User: The target is a sensory transduction regulator from Robiginitomaculaceae, with this sequence: MVGNKPETAAKSKLSRLDRLAEAAETYGDRSFQNYSQVRNVAETIRDSFCKFLDEGKQCVYLVPPKGPFAAQNSGSAAFSAWGKGFLPLEPISFGLAVAISKKQDYMRLVLTCRKEGNQVFLSIEKGREFELSLPINDVELGAVLEGLYEHLYDYFQDQIDAFDNGHYGKNDIGFDIHRVSE

The starting design is a 73-residue minibinder: QDEDDDEEISDSRLADMMEMIRELIEKYGSTNYLFRRYLKKLQKKNGLDVDIDNMDEEDAERLARAFYKMIRR

Co-folded model of the target and the binder:
Amino acid sequence: MVGNKPETAAKSKLSRLDRLAEAAETYGDRSFQNYSQVRNVAETIRDSFCKFLDEGKQCVYLVPPKGPFAAQNSGSAAFSAWGKGFLPLEPISFGLAVAISKKQDYMRLVLTCRKEGNQVFLSIEKGREFELSLPINDVELGAVLEGLYEHLYDYFQDQIDAFDNGHYGKNDIGFDIHRVSE
Amino acid sequence: QDEDDDEEISDSRLADMMEMIRELIEKYGSTNYLFRRYLKKLQKKNGLDVDIDNMDEEDAERLARAFYKMIRR
């Protein structure tokens, strides 16, 4: 007469399937929230950076981080997670196509966004990293916009300086320059 | 001049959120039970009962406002 297990154990125990289902649901909640928050950050930066450049027309677009791009928003296709079967919990990359002339010349910056707890880290490919809180405040956003501008400006200035000092060569900093016909 | 309208989403942000939601529904809405459960929970928290299989523009706007409230925090 072993054992009457106390009724307490029977009352408190979820089945293994119940525990698995609960874990899957939590994973799903995290995945959709992560994607949605990263997309909101990216769209906020897209719009704010165009305003920061003081341009009266659309001058920044969200584009895929790799492959060909056009000067137009790509929707979900701009984000690295979208090509997966399900939205994985991993850092998400996206491209910013930024006007670099009053004509139809664009350069793509690739940004990667990751989260650690309540902080979001946004890094420029082969460049600096920024820390943000959610919701995005104007001070932290301003620092990101200034940093993006400095990264683009310094790229060109460094190429000019290298040439002026007799140092030619390829310099791959992850940019694509693209001209879009009118 | 201080606005705003902290509770108000701009027209352009609303359009962006609506686009995202339509894309999520197109990709996951028919067969992905994790998305359907997530969306059901989001709707319940916001007092919504949108039928995503017969969603009109007003329904999409309501969902977009609910998503925005959850993610901007």
């Amino acid at each position: 007469m072993v054992g009457n297990k106390p009724e307490t154990a029977a009352k408190s125990k979820l089945s293994r399937l119940d525990r698995l289902a609960e874990a899957a649901e939590t994973y799903g909640d995290r995945s959709f929230q992560n994607y949605s928050q990263v997309r909101n950050v990216a769209e906020t930066i897209r719009d704010s950076f165009c305003k920061f450049l003081d341009e009266g027309k659309q001058c920044v677009y969200l584009v895929p981080p790799k492959g060909p791009f056009a000067a137009q928003n790509s929707g979900s296709a701009a984000f690295s997670a979208w090509g997966k079967g399900f939205l994985p919990l991993e850092p998400i990359s996206f491209g910013l196509a930024v006007a670099i002339s009053k004509k139809q010349d664009y350069m793509r910056l690739v940004l990667t966004c990751r989260k650690e707890g309540n902080q979001v880290f946004l890094s420029i490919e082969k460049g600096r990293e920024f820390e943000l809180s959610l919701p995005i405040n104007d001070v932290e956003l301003g620092a990101v916009l200034e940093g993006l501008y400095e990264h683009l400006y310094d790229y060109f200035q460094d190429q000019i300086d290298a040439f002026d000092n007799g140092h030619y060569g390829k310099n791959d900093i992850g940019f694509d320059i693209h001209r879009v016909s009118e | 001049q201080d606005e705003d309208d902290d509770e108000e989403i701009s027209d352009s942000r609303l359009a962006d959120m609506m686009e995202m939601i339509r894309e999520l529904i197109e990709k996951y809405g028919s067969t992905n039970y994790l998305f359907r459960r997530y969306l059901k929970k989001l709707q319940k928290k916001n007092g919504l009962d949108v039928d995503i299989d017969n969603m009109d523009e007003e329904d999409a706007e309501r969902l977009a406002r609910a998503f925005y409230k959850m993610i901007r925090r």

What is the site like?

Model: It is mostly helical. The target's F32, Y35 and loop residue W82 form an aromatic patch, flanked by its acidic E25 and D29 on one side and its R39, E43 and R46 on the other. All structures and binding effects here are computed estimates, untested by experiment.

User: Call the best design so far the template. How does editing the binder with D16T+Y68E+R73Y compare?

Model: This variant ranks far lower. T16 still touches target E43 but loses the aspartate's salt bridge to target R46, and binder R13 loses its bridge to E43. Position 68 gives up a marginal contact, while Y73 gains a backbone hydrogen bond to target Q37. The lost charge pairs may outweigh that gain.

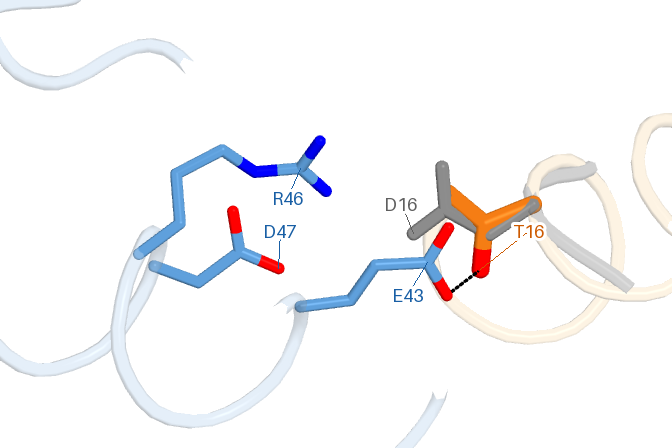
D16T beside target E43, R46 and D47, with the old side chain gray, the new one orange and target residues blue. Only one of the repeated predictions is pictured each time, with dashes for its possible hydrogen bonds; the text goes by what most predictions agree on, which may be fewer bonds.

User: What about R37H+F67L+R72Q?

Model: It is predicted to be advantageous and becomes the template. H37 rests against target E25 without arginine's salt bridge, while positions 67 and 72 only graze the target before and after. Binder Y38 gains packing and a hydrogen bond with target Q33, which may explain the improvement, though no single edit can be credited.

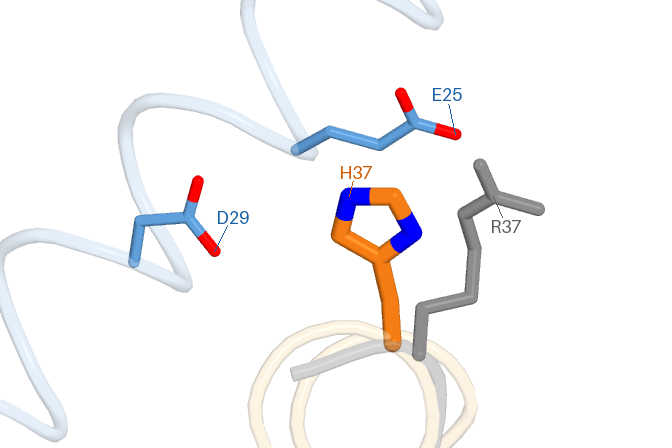
R37H near target E25 and D29.

User: How does E23M+L24E fare?

Model: It ranks far below the template. M23 loses glutamate's salt bridge to target R39 and hydrogen bond to the target's S76 backbone. Binder L24 lies against target F32, Y35 and W82, whereas E24 keeps only Y35. A charge probably suits that aromatic patch poorly.

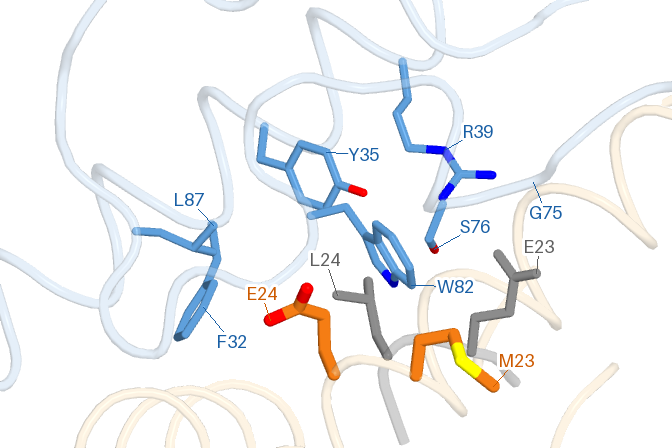
L24E and E23M with target F32, Y35, R39, S76 and W82.

User: And D16S+M20F+I71K?

Model: The combination is predicted to be severely damaging. The binder cannot be placed reliably, so its new contacts are unknown. In the template, D16 pairs with target R46, M20 lies along target Y35, S36 and R39, and I71 meets target S36, Q37 and N40. A rigid ring and a charged lysine may fit those surfaces badly.

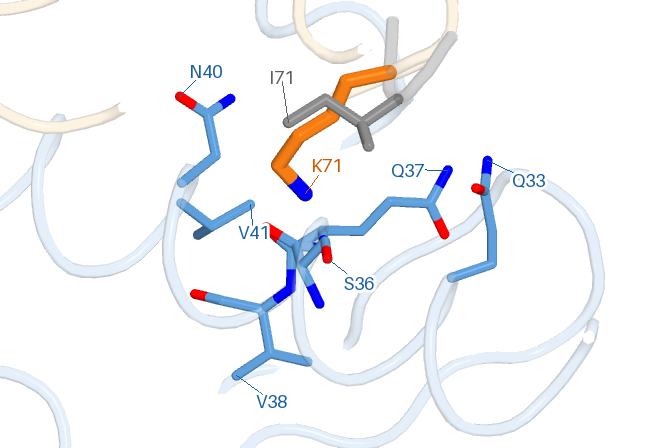
I71K laid onto the template's pose, near target S36, Q37 and N40.

User: What happens with E23Q+N32H+Y38K?

Model: It ranks much lower, with no dependable binding arrangement. Glutamine removes the charge that pairs with target R39, and lysine replaces a ring covering target D29, F32 and Q33. Binder N32's hydrogen bond to the target's G85 backbone may also suffer.

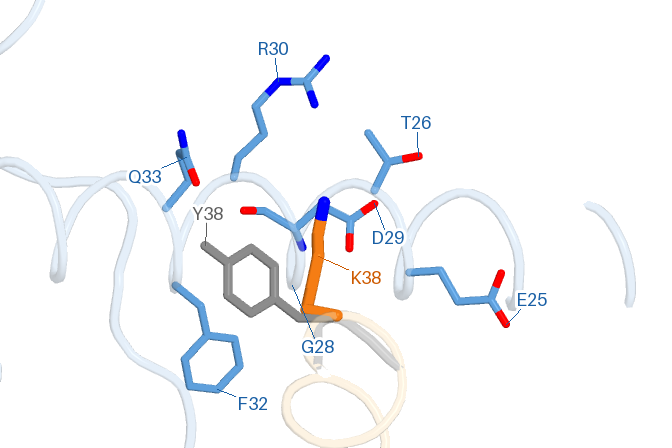
Y38K overlaid on the template's pose beside target D29, F32 and Q33.

User: What does R13N+L24E do?

Model: It is predicted to be very damaging, and its placement is uncertain. Asparagine cannot reproduce binder R13's salt bridge to target E43, and L24E again swaps out a hydrophobic contact with the aromatic patch. Both variants carrying L24E fall sharply, although neither isolates it.

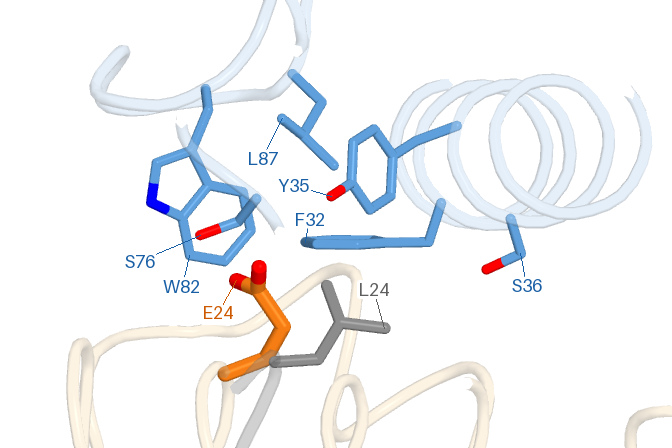
L24E laid onto the template's pose among target F32, Y35 and W82.

User: How about E23K+K27E+F35A?

Model: This ranks far lower too, yielding no trustworthy complex. In the template's arrangement, K23 would face the like charge of target R39. The other edits replace a lysine resting on target W82 and G83 and remove a ring touching target F32, so repulsion and lost packing could both contribute.

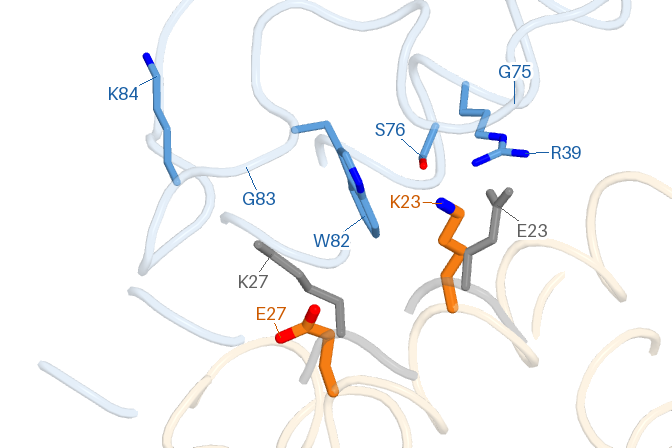
E23K and K27E on the template's pose, near target R39, W82 and G83.

User: And E19K+L34E?

Model: The pair is predicted to be strongly damaging. Binder L34 sits against target A24, E25, G28 and F86, but the variant docks differently, with E34 bridging to target R128 and touching F130. Position 19 loses its faint contacts. Repulsion from target E25 may disfavor the original arrangement.

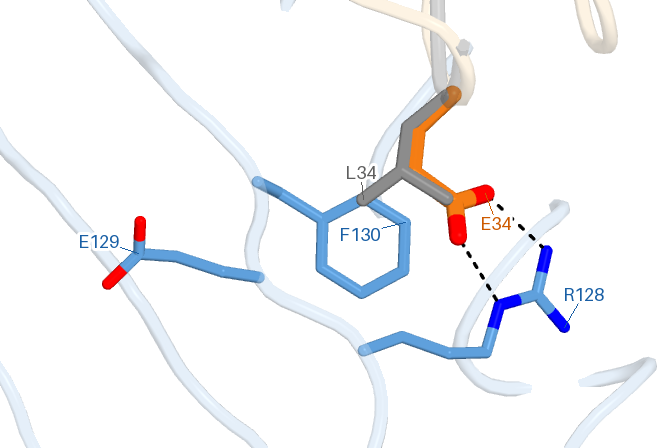
L34E near target R128 and F130, with the old binder laid onto the new pose.

User: Where does Y38L+Q72H rank?

Model: Far lower than the template. L38 touches target G28, D29 and F86, giving up tyrosine's packing with target F32 and Q33 and its hydrogen bond to Q33. Binder Y28 also leaves target F32. Position 72 stays peripheral, so losing the ring is the likelier cause.

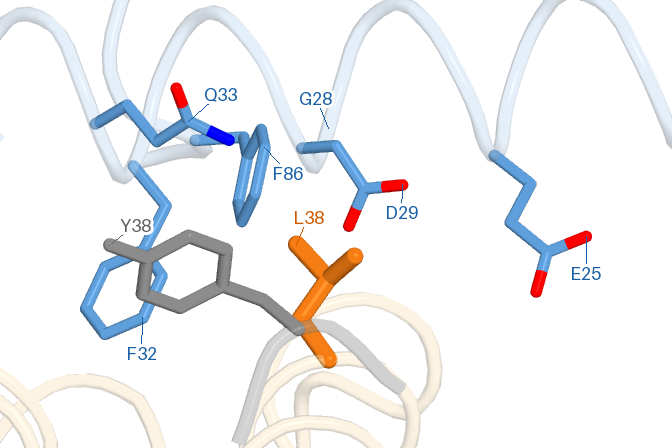
Y38L with target G28, D29, F32, Q33 and F86.

User: What is the effect of Y33S+L34A?

Model: It ranks higher and is carried forward as the template. S33 gives up tyrosine's hydrogen bond and packing with target E25, and A34 retains only target G28 among leucine's partners. These losses do not explain the gain. Smaller side chains might let the helices settle together more easily.

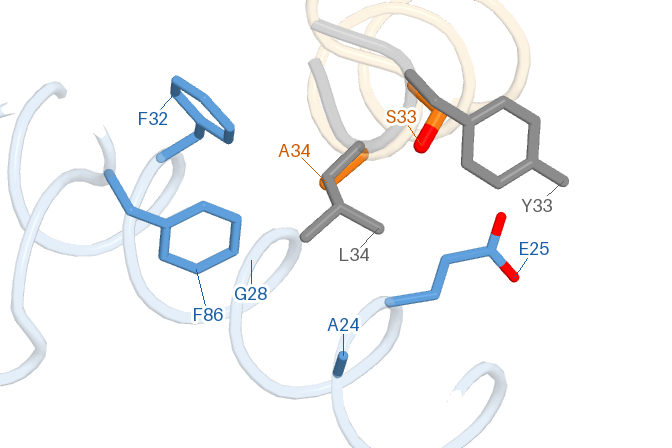
L34A and Y33S near target A24, E25, G28 and F86.

User: How does M20L+H37R+Y38F compare?

Model: It ranks lower. L20 keeps methionine's partners, and R37 adds a salt bridge to target E22. F38 preserves the ring's packing but lacks the hydroxyl for hydrogen bonding to target Q33. That loss may matter, as may the lost links from binder M70 to target Q33 and binder E19 to target R39.

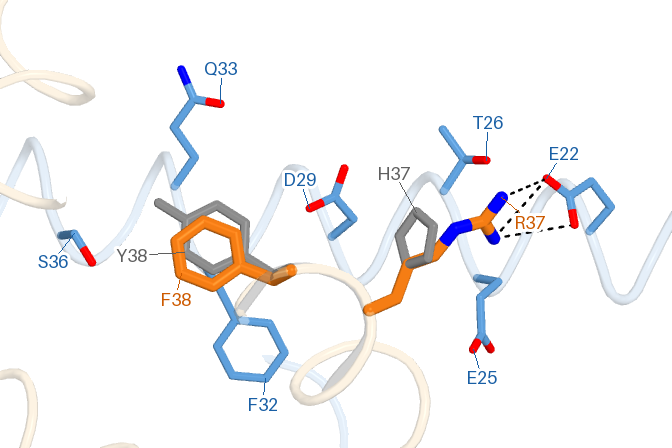
Y38F and H37R beside target E22, E25, F32 and Q33.

User: What about E3A+A60L+R73Q?

Model: It is predicted to be tolerated, ranking about level, so the template stays. Positions 3 and 60 have no lasting target contact either way. Position 73 bonds to target Q37 through its backbone, which glutamine preserves.

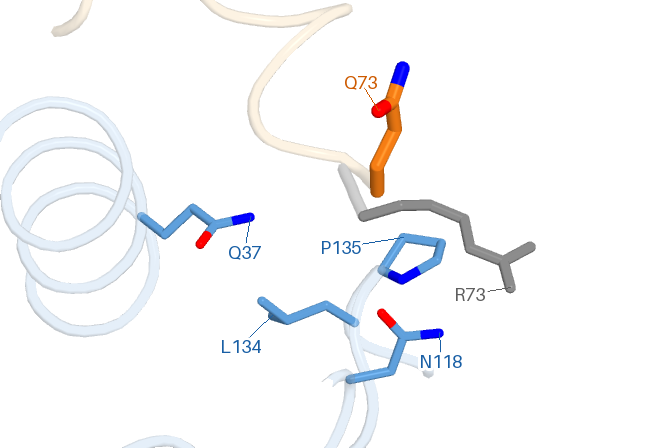
R73Q near target Q37, L134 and P135.

User: And E23K+F35K?

Model: These edits are predicted to be highly damaging, leaving the binder without a reliable placement. The charge facing target R39 is again reversed, and lysine replaces the ring against target F32. Either could be responsible.

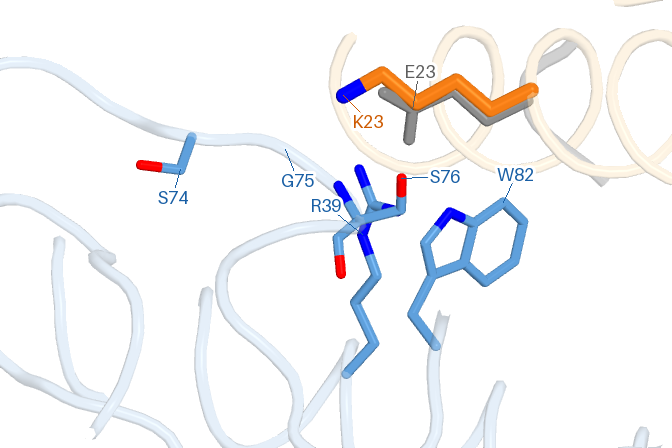
E23K overlaid on the template's pose near target R39, S76 and W82.

User: How does M20Q+E23L+L24I do?

Model: It ranks much lower, and no convincing complex emerges. Q20 makes a hydrophobic contact residue polar, and L23 cannot form the salt bridge to target R39. I24 remains hydrophobic, though its different branching might fit the aromatic patch less well.

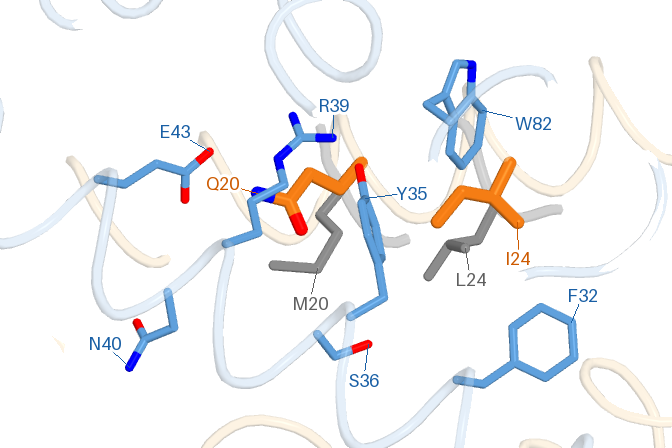
L24I and M20Q on the template's pose, with target F32, Y35, R39 and W82.

User: What comes of M17L+H37R+K41R?

Model: It ranks about the same, leaving the template in place. Position 17 still just brushes target N40. R37 adds a salt bridge to target E22 and a hydrogen bond to target T26, while R41 keeps the bridge to target D29 but approaches the target's positive R30. That repulsion and losses elsewhere may offset the new contacts.

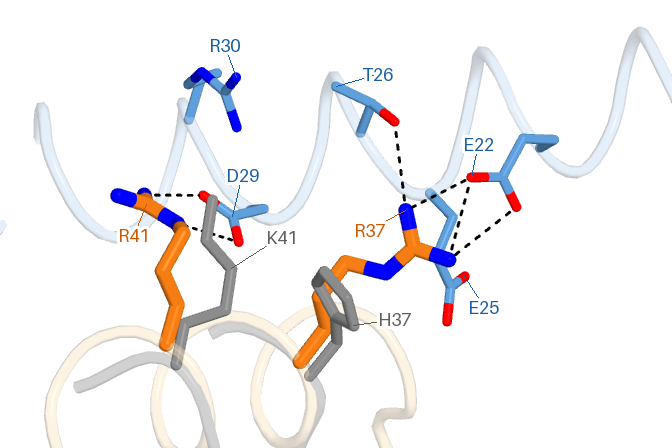
H37R and K41R with target E22, T26, D29 and R30.

User: Which design ranks highest overall?

Model: The one carrying R37H+F67L+R72Q and Y33S+L34A, which ranks above the start and has a confidently predicted interface: QDEDDDEEISDSRLADMMEMIRELIEKYGSTNSAFRHYLKKLQKKNGLDVDIDNMDEEDAERLARALYKMIQR

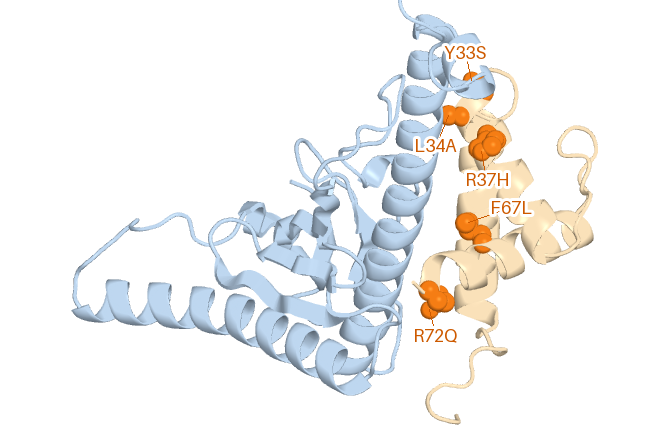
The final complex, with the target pale blue, the binder pale orange and side chains that differ from the start as orange spheres.

User: What does this target want from a binder?

Model: The predictions favor hydrophobic cover for the target's F32, Y35 and W82, supplied by binder M20, L24, Y28 and F35. They also favor tyrosine at binder position 38, which both packs against target F32 and hydrogen bonds to target Q33. Complementary charges surround this core, with binder R13, D16, E23 and K41 meeting target E43, R46, R39 and D29, respectively. Small residues at binder positions 33 and 34 are favored as a pair, while extra salt bridges from position 37 bring no evident benefit.

Because the edits come in groups, individual preferences remain inferences. The predictions argue against charges at binder positions 24, 34, 35 and 71, replacing the acids at 16 and 23, and removing the ring or hydroxyl of Y38.